# Designing a minibinder against DNA polymerase III subunit chi

The binder covers a mixed surface on the chi subunit of DNA polymerase III from Rhodobacterales: exposed hydrophobic side chains, several acidic loop residues and a neighboring patch of beta strands. It is an 86-residue minibinder that reaches this surface with two helices and the loop between them.

Target sequence: MRRVSEVYFYHLTRQRVDQALRPLLSKCLANGWRVVIRGREAAEIQQLDDALWQGPAEEFLPHGLAGAAQEADQPVLLTLEGHEAPHDCLICIGGSAVTADEVLSSKRVCILFQDDNGQHMQNARAQWKSLTEAGIAAKYWSQAQGNWTLQTEKEASNA

Starting binder: MSKKEKIEEFEKLEEKFLKNAKEVMEDMRKAGKKYGDDFEDDLDTNPEEYKAIMKIQAKAEKKFRKEKRELRENRPYYKRLYKELK

In silico complex, binder last:
């Protein structure tokens, strides 16, 4: 039983989204978790799908797109906002949003955002504010020093 | 072979691949139990766990290399054919 539902913010400054996702997905699979990756734009999700299939030779990360025939059997499912699918872990990319209720019903939520000094960072800041104001525990990770390091966190609280 | 039949052929290939991959997913889950369910992390936090999981992935890739390559190589054609039927 998880003690606290949490959201992790990953601020990407050194990697593409697909590169950062690979070790995260490996950990999720090691936990036995079904993962949903949520994006905002169909083109971005298709590009991610292509990138994951082009990955390192030794990698084994079965995944697929929502809406295809094998959707229910995919351990990692790539989808868009508004598509409902069972999951243990929800990973939001491309500025897609998550609600406090979704965090509370997931084992883990991860928000990956690019260092664009623009809309992606603004979306991440707004999401941090809305989720922490709702009492959701949150951690913020940065890779400015090469490795992921915890930059700040907020503990769960009563909303 | 019709466009519809080619789509169905690819979907059957994917179904078989996912059925065969089920054991690999179970192997990863079992290996992960040794390190607990806690999602601690940063993406590098437990190097022993990461090494164990990557070893399982590498073994699975080698075992299913032909199937993985076939899916990867045919995916652009599948997506194109699927779009044409819509």

All structures and binding effects here come from computational prediction, with nothing measured. Each candidate is built on, and compared with, the best design so far, which I call the working design. Mutations always refer to binder positions.

## The connecting loop

What F39D+D41A produces is essentially unaltered predicted binding. Binder F39 starts among target Y8, L24, K27, W33 and R108, whereas the aspartate contacts only target R3. Binder A41 meets target W33 and forms a backbone hydrogen bond to R108, where D41 only grazed Y8 and W141. The new contacts may offset the lost ring. The working design stays as it is.

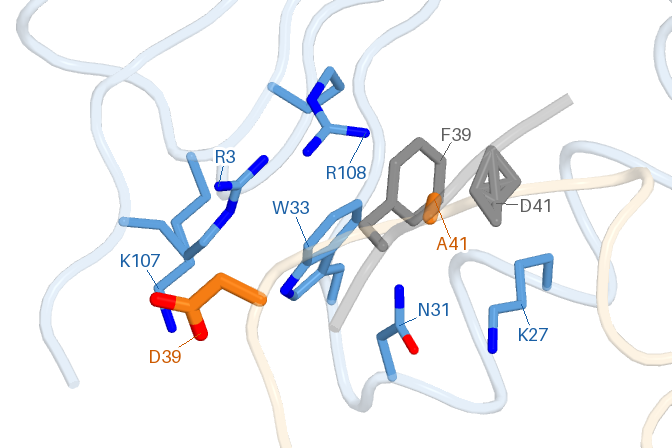
F39D+D41A near target R3, W33 and R108, with the old binder overlaid on the new pose, old side chains in gray, new ones in orange and target residues in blue. Throughout, dashed lines are the polar contacts of just the one model drawn; some don't hold up in repeat predictions, and the text doesn't count them.

## The helices around target F60 and W53

Against the target, V24W+D37R is predicted to perform far worse than the working design. Binder V24 rests against target F60, and the tryptophan spreads onto L29 and P62 as well, while binder M25 loses F60 and P62. Position 37 remains peripheral. The large ring may crowd an already filled patch, though the arginine could share the blame. Neither mutation is kept.

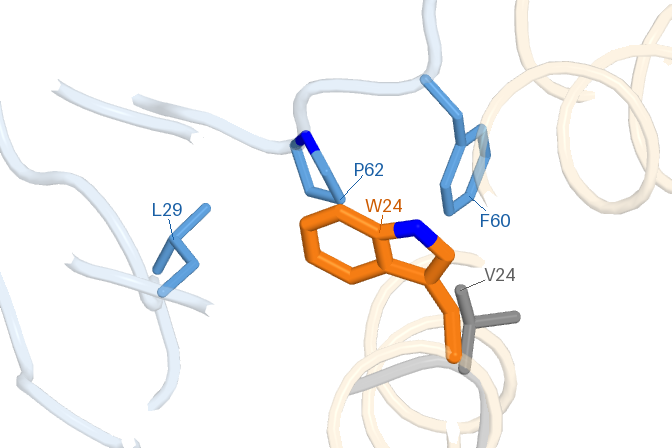
V24W beside target L29, F60 and P62.

In the presence of A60W+R72D, modelled binding appears greatly diminished, and the pair is dropped. Binder A60 sits against target F60, but the tryptophan finds no stable contact, suggesting that it does not fit. Binder M25 also loses target L29, F60 and P62. Position 72 still touches target W53, although an aspartate cannot offer an aromatic ring the cation and long aliphatic stem that arginine does.

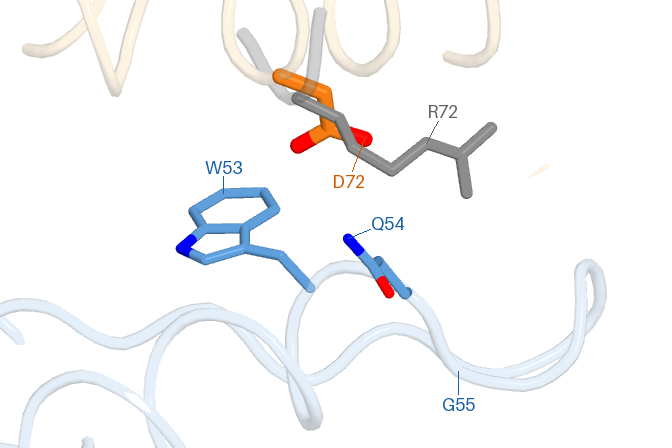
R72D beside target W53, Q54 and G55.

Predicted binding of the target after E61A+K79Y improves. Binder E61 lay against target A57, E58 and E59, and the alanine retains just E58, plausibly easing repulsion between acids. Binder K79 had salt bridges to target D49 and D50. The tyrosine instead hydrogen-bonds to the backbone of target L65 and lies against L65 and A68, and binder Y82 joins it at A68. Either mutation could account for the gain, and both enter the working design.

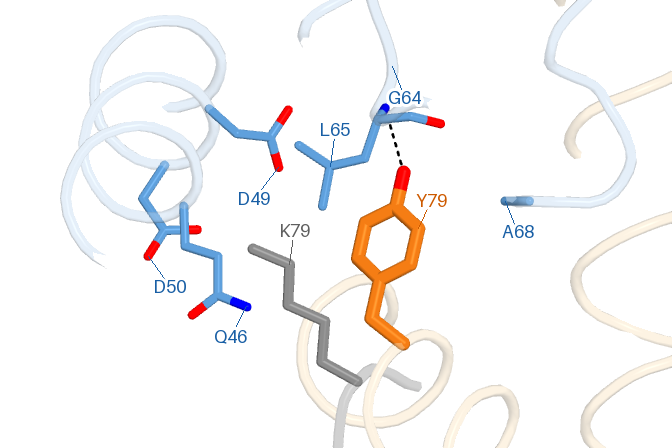
K79Y with target D49, D50, L65 and A68.

## Helix 1 and the loop

Computationally, the binder carrying R29Y+F39L binds comparably to the working design, so it is not adopted. The tyrosine keeps the arginine's contact with target G32 and adds N31. The leucine holds target W33 and R108 but gives up Y8, L24 and K27. As with F39D, the phenylalanine looks less essential than its surroundings suggest.

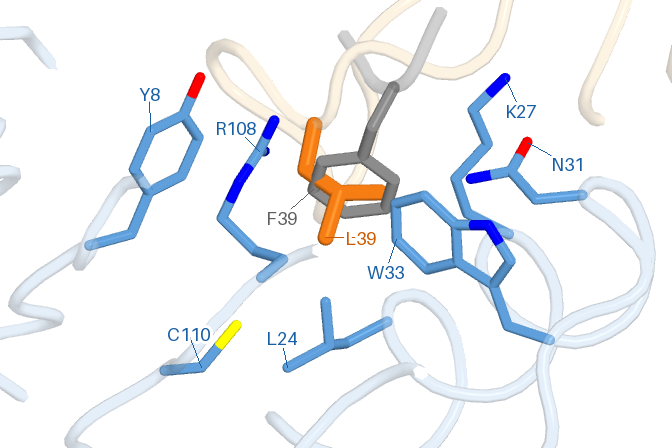
F39L among target Y8, L24, K27, W33 and R108.

The L18D+M25L variant shows poorer predicted binding and is set aside. Binder L18 lay along target Q70, D73 and Q74. The aspartate hydrogen-bonds to Q74 but puts a negative charge next to D73, a likely penalty. Binder L25 keeps the methionine's contacts with target L29, P62 and P75 but misses F60, so it may contribute too.

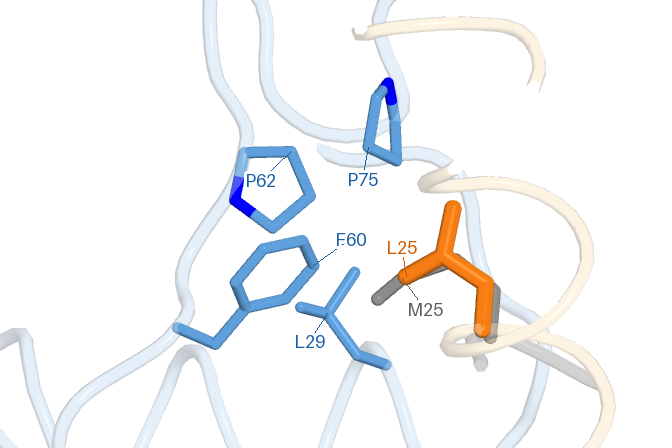
M25L beside target L29, F60, P62 and P75.

What E15M+D42N yields in the model is unchanged binding. Binder position 15 only brushes target Q70 with either side chain, and N42 loses the aspartate's contact with target W141. That contact apparently matters little here. The working design is retained.

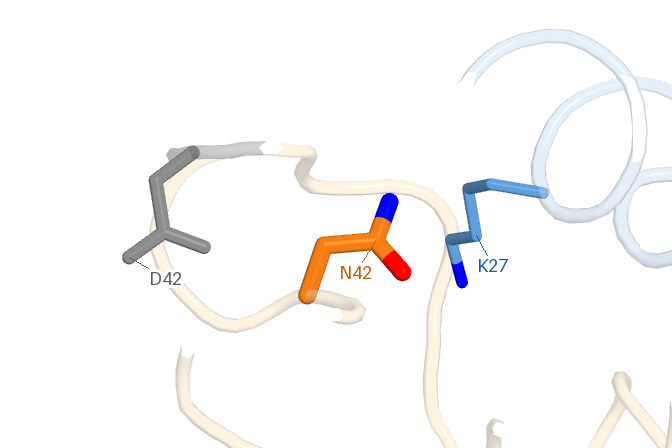
D42N with target K27, the old binder overlaid on the new pose.

## The aromatic contacts and their surroundings

Against the target, F17L+A60G is expected to perform worse than the working design. Binder F17 spans target W53, F60 and P62, while leucine reaches only F60. Glycine removes the methyl group that met target F60 and also tends to destabilize a helix. Both mutations thin the hydrophobic packing, a reasonable explanation for the decline, and neither is carried forward.

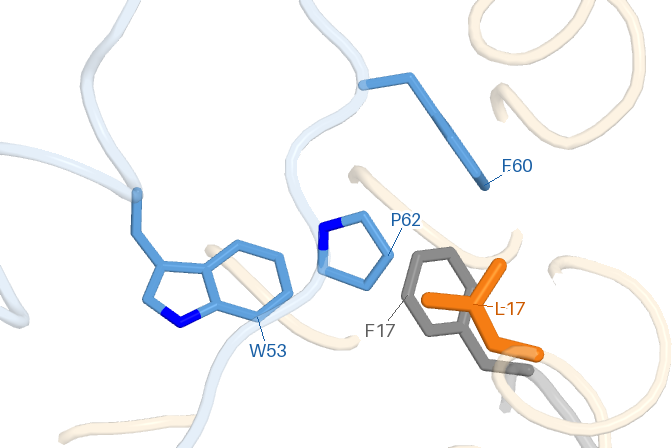
F17L beside target W53, F60 and P62.

With D44Q+L71M, predicted binding appears unaffected, and the working design stands. Binder position 44 makes only glancing contact with target W148 before and after. Methionine at 71 meets target W53 as leucine did, so the swap looks conservative.

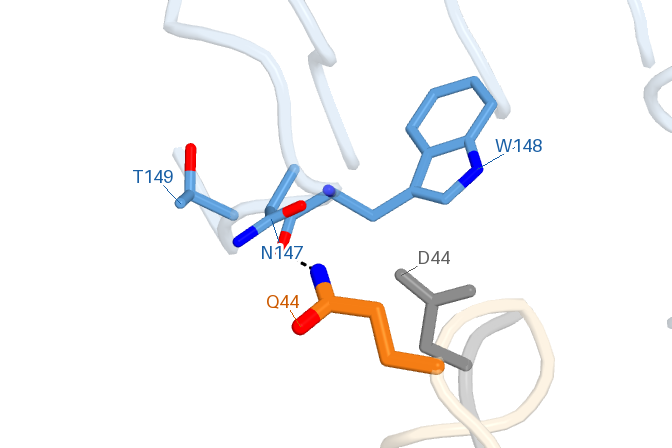
D44Q near target N147, W148 and T149.

## The loop and the rim of the interface

Modelled binding after F39E+E40P remains comparable. Of the phenylalanine's partners, the glutamate keeps only target W33. Binder E40 hardly reached target Y8, but the proline settles against K27, N31 and W33, with a backbone hydrogen bond to R108. Again, a neighbor seems to fill in for binder F39. The pair is not kept.

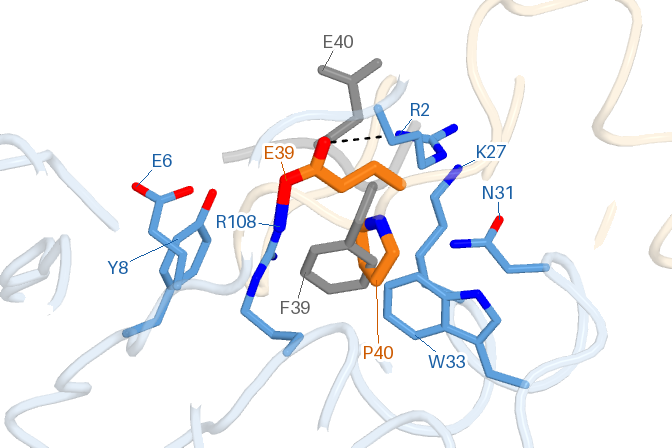
F39E+E40P near target Y8, K27, N31, W33 and R108.

Computationally, D44G+R75Q binds on par with the working design, which stays in place. Glycine gives up the faint contacts of binder position 44. Binder Q75 replaces the arginine's salt bridge to target D49 with a hydrogen bond and still touches W53. A long, neutral polar side chain appears adequate there.

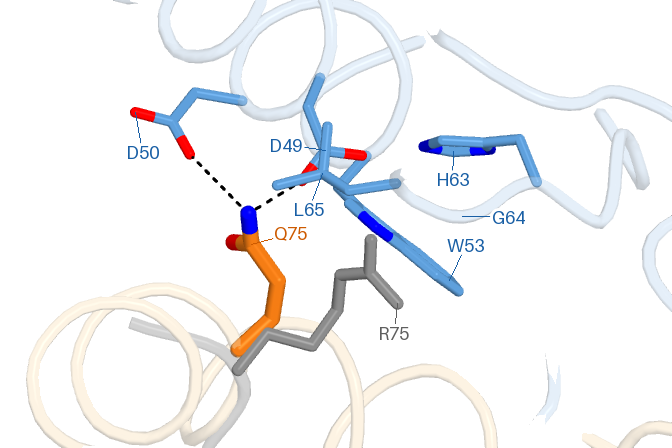
R75Q beside target D49, D50 and W53.

The D42Y+L71M variant shows unchanged predicted binding and is also left behind. Binder position 42 moves from target W141 to S26 and K27, while M71 again preserves the W53 contact. The tyrosine finds different partners without an evident net benefit.

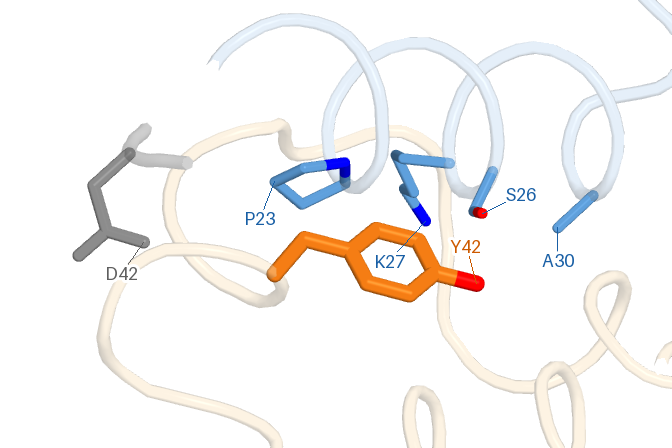
D42Y near target P23, S26, K27 and A30, with the old binder overlaid on the new pose.

## Along the helices

What E15K+M28L produces is no clear change in predicted binding, so the working design holds. The lysine makes fuller contact with target Q70 than the glutamate did, and leucine takes over the methionine's contact with target L29. Binder position 15 seems indifferent to charge, and 28 accepts either hydrophobic residue.

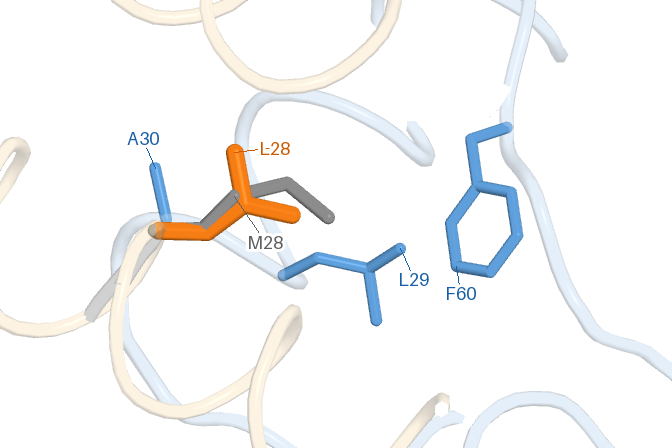
M28L beside target L29, A30 and F60.

E11R+K68Q is predicted to perform worse against the target than the working design and is discarded. Binder position 11 touches target A69 either way. Binder K68 donated a hydrogen bond to the backbone of target E59, whereas the glutamine just leans on F60. Losing that bond, along with a positive charge beside an acidic loop, is a plausible cause, although E11R is not tested alone.

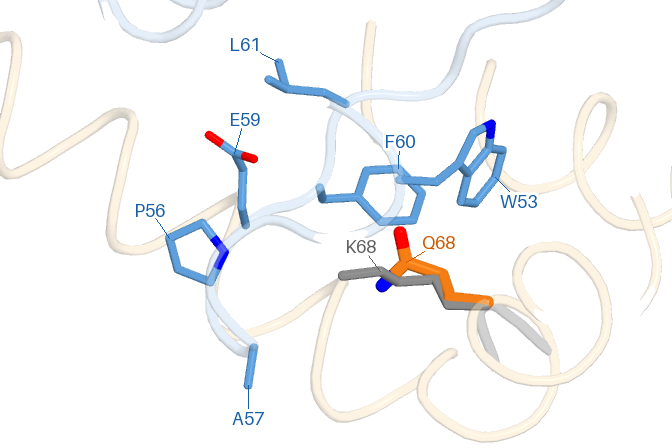
K68Q with target W53, A57, E59 and F60.

## The loop and the helix ends

In the presence of T45N+Y78F, computed binding appears unaffected, and neither is adopted. Binder T45 skimmed target K27, and binder Y78 skimmed target A68 and A69. Neither replacement makes a lasting contact. Binder Y79 also loses its hydrogen bond to target L65, suggesting that this bond alone is not decisive.

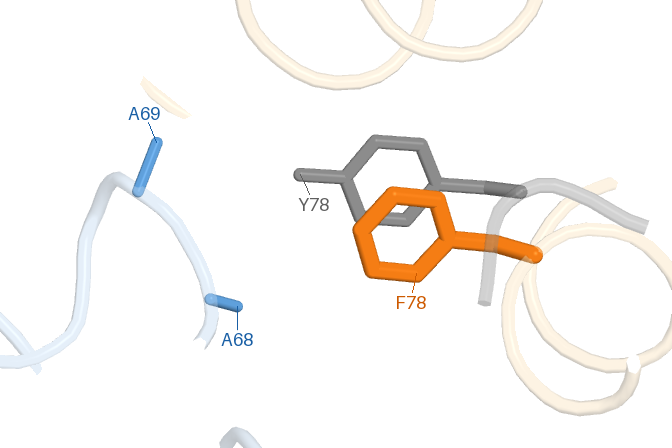
Y78F near target A68 and A69.

Predicted binding after G32A+D41A improves, and this candidate becomes the working design. Binder A32 makes firmer contact with target A30 than glycine did, and alanine suits a helix better. Binder D41 had no consistent partner, but A41 nestles against target W141 and W148 and forms a backbone hydrogen bond to Y10. Nearby, binder F39 gains a backbone hydrogen bond to target Y8, and binder D38 a salt bridge to target R108.

Removing the charge may let the loop settle against the target's strands. However, D41A gave different contacts and no net gain alongside F39D, so its effect may depend on context, or G32A may supply the benefit. Binder M25 loses target F60 and P62 here too, so that loss cannot by itself explain the earlier declines.

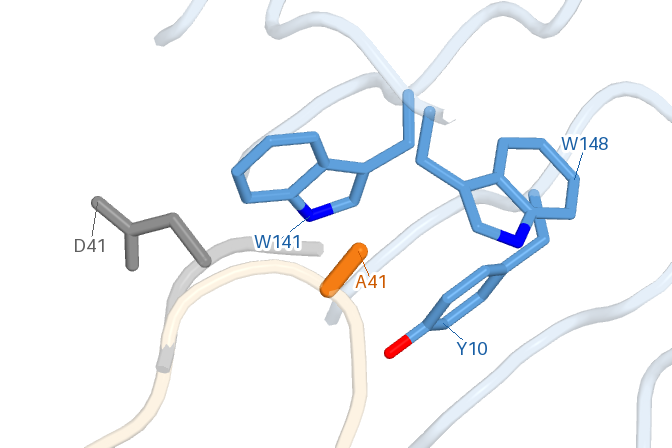
D41A beside target Y10, W141 and W148, with the old binder overlaid on the new pose.

## The whole interface

The best design carries G32A+D41A+E61A+K79Y. Its predicted binding is far better than that of the starting binder, and the interface is modelled with confidence.

Final binder: MSKKEKIEEFEKLEEKFLKNAKEVMEDMRKAAKKYGDDFEADLDTNPEEYKAIMKIQAKAAKKFRKEKRELRENRPYYYRLYKELK

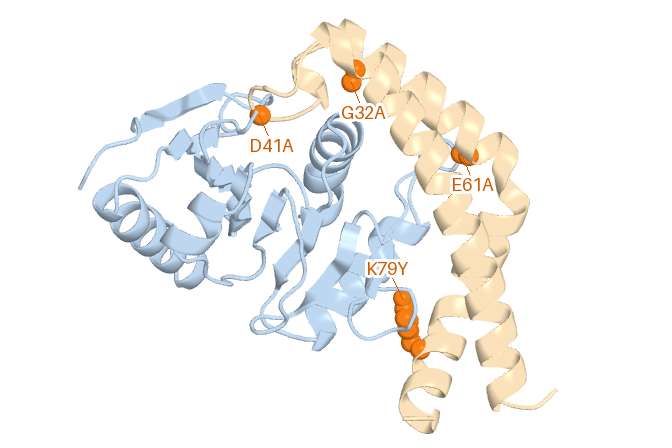
The final complex, with the target in pale blue, the binder in pale orange and the side chains that differ from the start as orange spheres.

The predictions favor a close hydrophobic fit around target F60, supplied by binder F17, A21, V24, A60 and F64, with Q57 hydrogen-bonding to the target backbone. Target W53 is covered by binder L71, R72 and R75, and methionine at 71 or glutamine at 75 is tolerated. Beside the target's acidic E58 and E59, the favored combination is a small neutral residue at binder position 61 and lysine at 68. A tyrosine at binder position 79 reaches target L65 and A68.

On the other side, the predictions favor alanine at binder position 32, against target A30, and at 41, against the target's tryptophans, with the loop backbone bonding to target Y8 and Y10. Binder positions 15, 39, 42 and 44 accept varied side chains in the combinations tried.

Since every mutation came in a pair, the cautions are inferences. The predictions argue against tryptophan at binder position 24 or 60, against trimming F17 and A60 together, against aspartate at 18 or 72, and against giving up the lysine at 68.